The target was a phage tail assembly chaperone-like domain-containing protein from Pseudomonas: MSYVQRDENGRIFGLYANRQEGFAEEWLDADDPELIAFGGEQLAVTERAWRDTALAAVVWLRDRHRDQQDLGGSTTLTAEQFQELLLYMQALRDWPQSEQFPEAEHRPVAPPWIAEQHP

The starting binder was a 121-residue nanobody: QVQLVESGGGSVQAGGSLRLSCAASGYTYSINIMAWFRQAPGKGDERVAVINILLGRTNYADSVKGRFTISQDNAKNTVYLQMNSLKPEDTALYYCASYEFRGGLFEITNWGQGTQVTVSS

The site combined target strands and loops, carrying Gln5 and the run from Phe13 to Tyr16, with a helical stretch from Phe38 to Ala49. Numbering is sequential along each chain and follows no antibody scheme. Nothing was measured: structures and outcomes alike were computed. The starting nanobody could not be placed reliably on the target.

## Phe101→Leu

The predicted interface was less stable after Phe101→Leu in CDR3. Leucine kept the position hydrophobic but gave up the ring. Neither design docked convincingly, so there were no contacts to explain the loss.

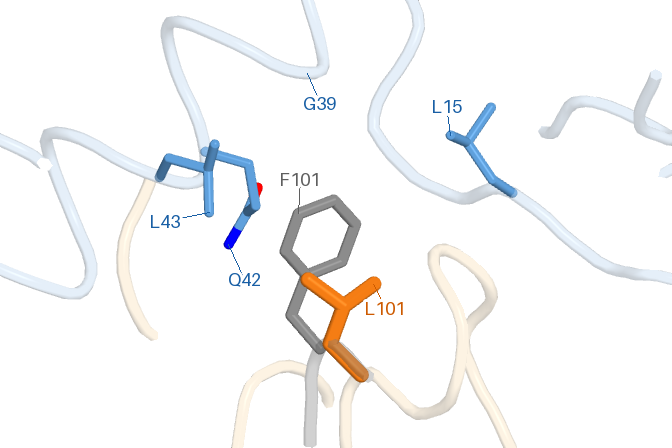
Phe101→Leu, old side chain gray and new orange, with target Leu15, Gly39, Gln42 and Leu43 in blue. Here and below, any dashes link polar atoms that lie close in one sampled model; the text follows the consensus of the predictions, so the two can differ.

## Tyr29→Lys and Asn59→Gln

With Tyr29→Lys in CDR1 and Asn59→Gln in CDR2, modelled binding appeared diminished. The pose remained uncertain, and this mutant could not separate the added charge from the longer amide.

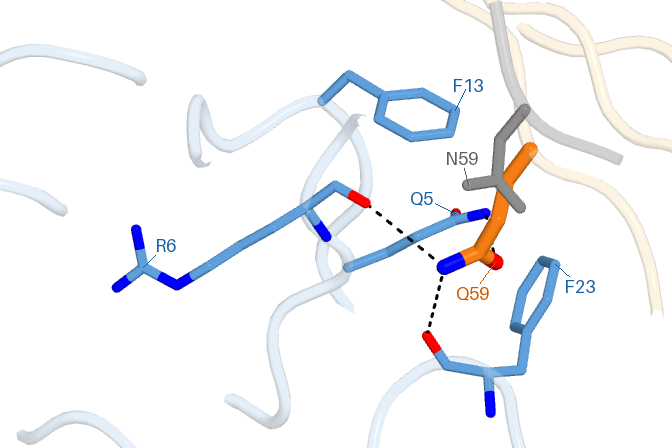
Asn59→Gln with target Gln5, Arg6, Phe13 and Phe23.

## Arg57→Glu

Adding Arg57→Glu was predicted to weaken binding. This reversed a CDR2 charge, but without a trustworthy pose the cost could not be traced to any target residue.

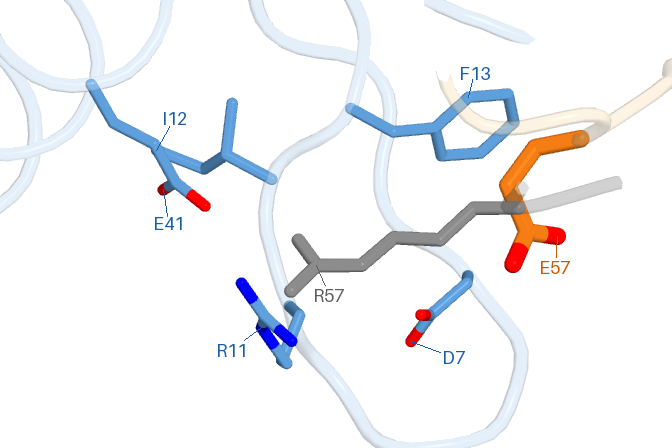
Arg57→Glu with target Asp7, Arg11, Phe13 and Glu41.

## Asn59→Gln

Asn59→Gln alone left predicted affinity on par with the running best, still the starting design. The mutant did settle into a pose, with binder Gln59 hydrogen-bonded to target Gln5 and lying against Phe13 and Phe23, but it was not kept. Its neutrality pointed to Lys29 as the likely liability in the earlier pair.

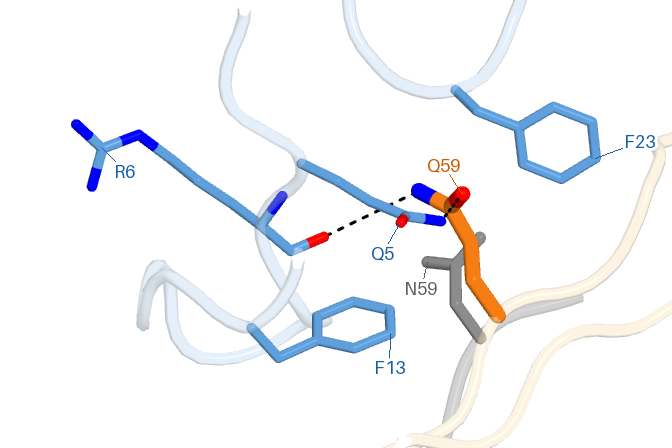
Asn59→Gln beside target Gln5, Phe13 and Phe23.

## Val50→Glu

The Val50→Glu mutant showed greatly enhanced computed binding and became the running best. The nanobody now docked in a defined way, with Glu50 in CDR2 hydrogen-bonding to target Gln5 and resting against Phe13. Short, branched valine had probably been unable to reach across this patch.

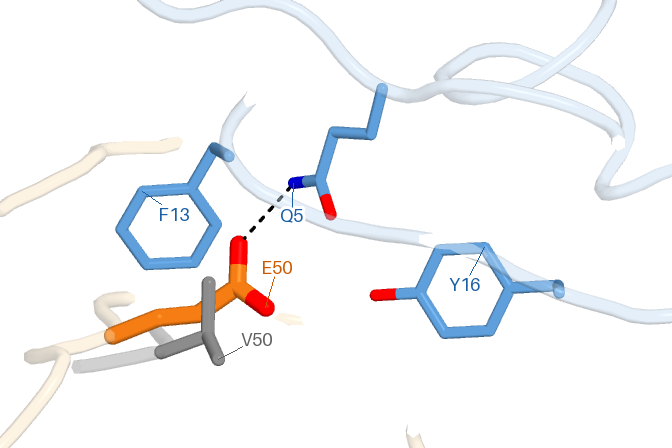
Val50→Glu with target Gln5, Phe13 and Tyr16.

## Tyr29→Arg

The modelled interface was less stable after Tyr29→Arg. Tyrosine had lain against target Trp50 and Thr53, whereas arginine held only Thr53, adding a hydrogen bond to it. Other contacts shifted, and binder Arg47 lost its hydrogen bond to target Tyr16. A charged group may have been costly to desolvate here.

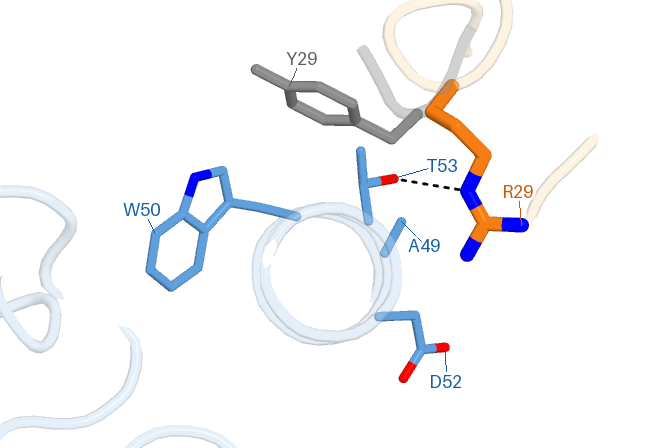
Tyr29→Arg with target Trp50, Asp52 and Thr53.

## Leu105→His

In the presence of Leu105→His, predicted binding appeared unaffected. Histidine preserved this CDR3 position's contacts with target Leu15, Tyr16 and Ala17 and added hydrogen bonds to Ser2 and the Met1 backbone, while binder Arg47 lost its bond to target Tyr16. The new bonds perhaps only replaced bonds to water. Leucine stayed.

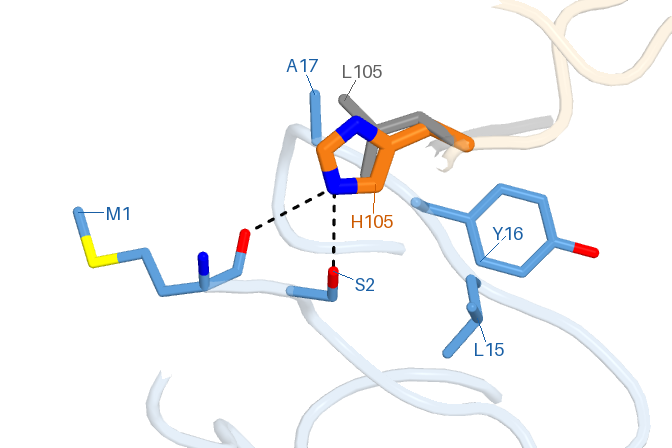
Leu105→His with target Met1, Ser2 and Leu15 to Ala17.

## Glu50→Gln and Tyr99→Val

Adding Glu50→Gln and Tyr99→Val was expected to make no difference to binding, and neither was kept. Glutamine engaged target Gln5 and Phe13 as glutamate had, suggesting that the charge was dispensable. In CDR3, Tyr99 had only grazed target Tyr16, so valine had little contact to lose.

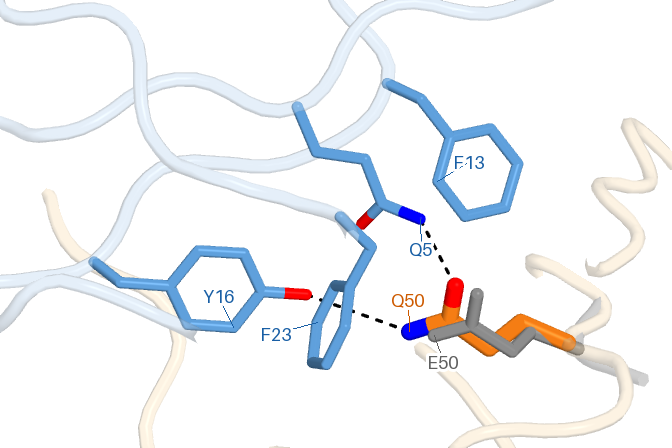
Glu50→Gln with target Gln5, Phe13, Tyr16 and Phe23.

## Asn52→Tyr

Asn52→Tyr gave a binder predicted to be far looser than the running best. The small CDR2 amide had hydrogen-bonded to target Gln42, and with tyrosine no reliable pose remained. The ring was probably too large for the space.

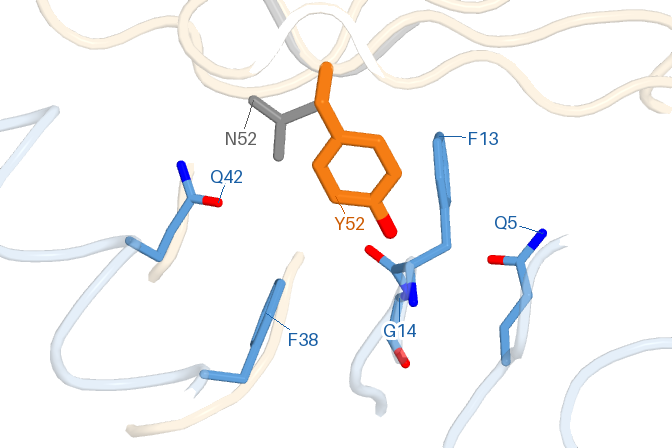
Asn52→Tyr laid onto the earlier pose, with target Phe13, Phe38 and Gln42.

## Tyr29→Asp

In the Tyr29→Asp mutant, computed binding was sharply diminished. Aspartate lost target Trp50 and scarcely reached Thr53, and nearby binder Asn32 lost its hydrogen bond to target Gln42. Charge of either sign seemed unwelcome at this CDR1 position.

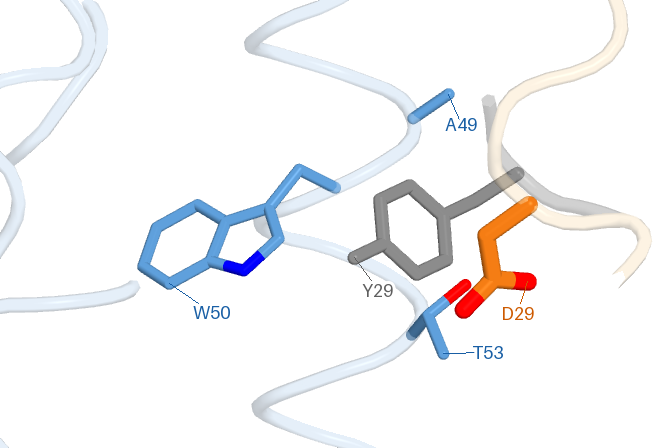
Tyr29→Asp with target Ala49, Trp50 and Thr53.

## Phe106→Asp

The predicted interface was far less stable after Phe106→Asp. This CDR3 phenylalanine had nestled among target Gly14, Leu15, Phe38 and Gln42, bridging strand and helix, while its backbone hydrogen-bonded to that of Leu15. Aspartate left no defined pose, presumably because it put a charge into a largely nonpolar pocket.

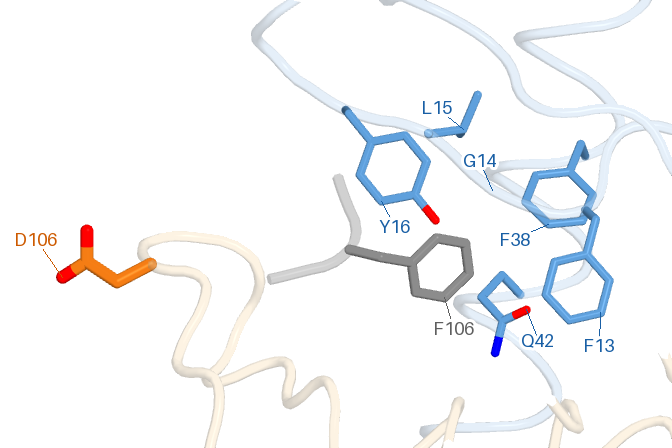
Phe106→Asp laid onto the earlier pose, with target Gly14, Leu15, Phe38 and Gln42.

## Asn32→Ile

With Asn32→Ile in CDR1, modelled binding appeared enhanced, and the mutation was carried forward. Hydrogen bonds to target Gln42 and Thr46 gave way to simple packing against Gln42. Meanwhile binder Arg57 moved its salt bridge from target Glu41 to Asp7 and gained a hydrogen bond to the Ile12 backbone. Some of the benefit may have come from this wider resettling.

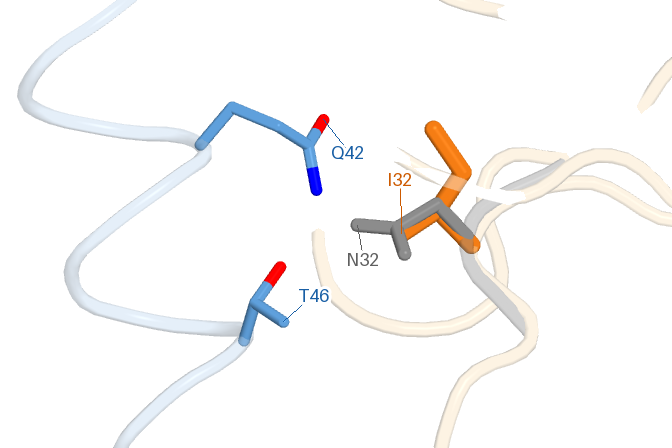
Asn32→Ile with target Gln42 and Thr46.

## Leu55→Asn

Adding Leu55→Asn was predicted to weaken binding. The CDR2 leucine had covered Glu41 and Val45 on the target helix, while asparagine merely brushed Gln42. The two are similar in size, so lost hydrophobic contact was the likely cause.

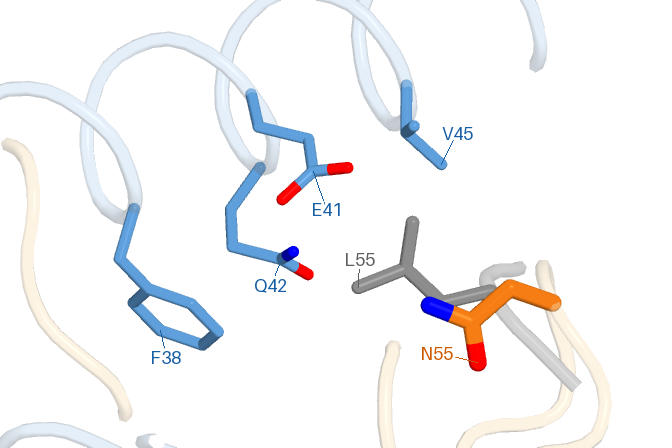
Leu55→Asn with target Phe38, Glu41, Gln42 and Val45.

## Tyr29→Gly and Ile33→Met

Together, Tyr29→Gly and Ile33→Met in CDR1 gave a binder predicted to be tighter, and it became the running best. Glycine abandoned target Trp50 and Thr53, methionine lay against target Phe13 as isoleucine had, and binder Ile32 eased away from target Gln42. These contacts did not explain the gain, and neither mutation could be credited alone. The tyrosine ring, at least, was dispensable in this pairing.

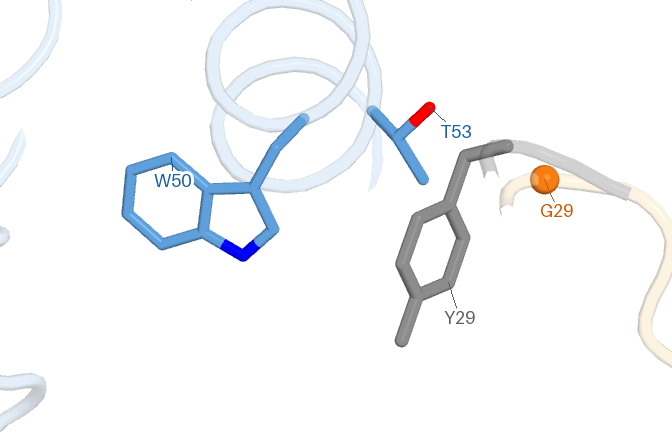
Tyr29→Gly with target Trp50 and Thr53.

## Glu50→Trp

The computed interface was about as stable after Glu50→Trp, so glutamate stayed. The indole spread over target Gln5, Phe13 and Phe23, and binder Asn59 took over hydrogen bonding to Gln5. Reach seemed to matter more here than any particular chemistry.

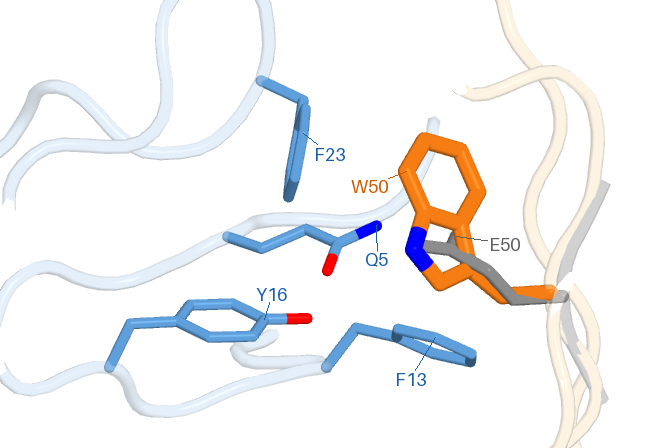
Glu50→Trp with target Gln5, Phe13, Tyr16 and Phe23.

## Phe106→Leu

In the presence of Phe106→Leu, predicted binding appeared greatly diminished. The ring had by now added target Tyr16 to its neighbours, and the leucine mutant could not be placed with confidence. Hydrophobicity alone was apparently not enough to fill this pocket.

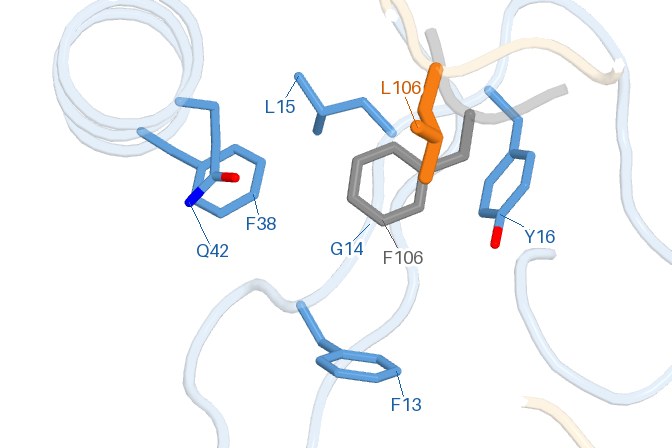
Phe106→Leu with target Gly14, Leu15, Tyr16 and Phe38.

## Asn52→Trp

Adding Asn52→Trp was expected to make binding much weaker. As with tyrosine, replacing the amide that bonded to target Gln42 left no dependable pose, strengthening the case that there was little room here.

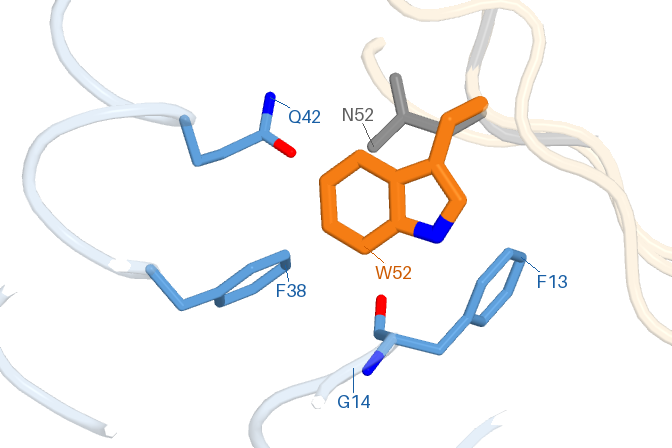
Asn52→Trp laid onto the earlier pose, with target Phe13, Gly14, Phe38 and Gln42.

## Thr58→Leu and Phe106→Trp

Thr58→Leu with Phe106→Trp gave a binder modelled as far looser than the running best, with no settled pose. Thr58 in CDR2 had only skimmed target Phe13, whereas binder Phe106 was closely surrounded. An oversized indole was therefore the natural suspect, although the pair did not isolate it.

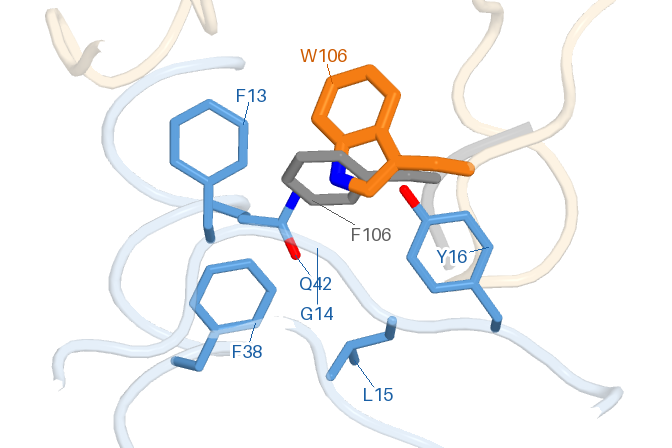
Phe106→Trp with target Leu15, Tyr16, Phe38 and Gln42.

## Ile32→Thr and Leu55→Asn

The mutant carrying Ile32→Thr and Leu55→Asn showed diminished computed binding. Threonine, like isoleucine, made only glancing contact with target Gln42 and Thr46, while asparagine kept target Val45 but lost Glu41. Leu55→Asn had already been unfavorable alone, so threonine's share remained unclear.

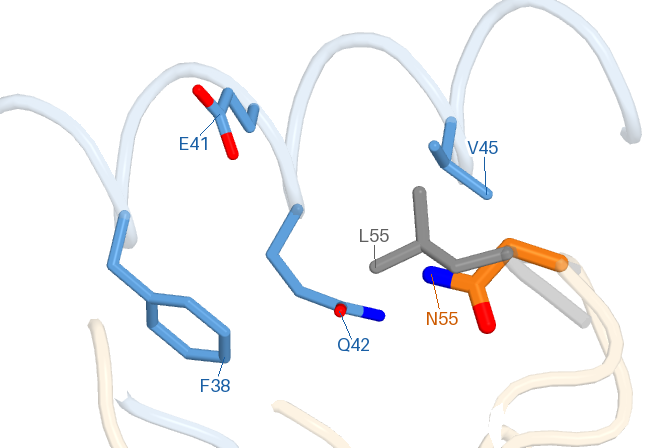
Leu55→Asn beside target Glu41, Gln42 and Val45.

## What the target wants

The best design carried Tyr29→Gly, Asn32→Ile, Ile33→Met and Val50→Glu. It had a confidently modelled interface and was predicted to bind far better than the start.

Its sequence was: QVQLVESGGGSVQAGGSLRLSCAASGYTGSIIMMAWFRQAPGKGDERVAEINILLGRTNYADSVKGRFTISQDNAKNTVYLQMNSLKPEDTALYYCASYEFRGGLFEITNWGQGTQVTVSS

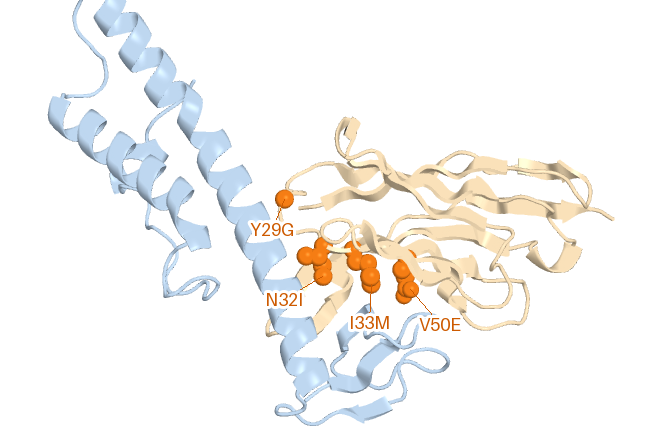
The final complex, target pale blue and binder pale orange, with the mutated side chains as orange spheres.

The predictions favored a binder that spanned the target's strands and helix. At the centre they called for phenylalanine at binder position 106, between target Leu15 and Phe38, and a compact asparagine at 52, hydrogen-bonded to target Gln42. Binder position 50 did best with a side chain long enough to reach target Gln5 and Phe13, and glutamate, glutamine and tryptophan all served.

Around this centre, binder Leu54, Leu55 and Phe101 covered the helix, Leu105 lay along target Leu15 to Ala17, and binder Arg57 and Lys65 paired with target Asp7 and Glu8. In CDR1 the models preferred isoleucine at 32, and Gly29 together with Met33. They argued against charge at binder position 29, bulky rings at 52, a polar amide at 55, an acid at 57, and leucine in place of the ring at 101 or 106.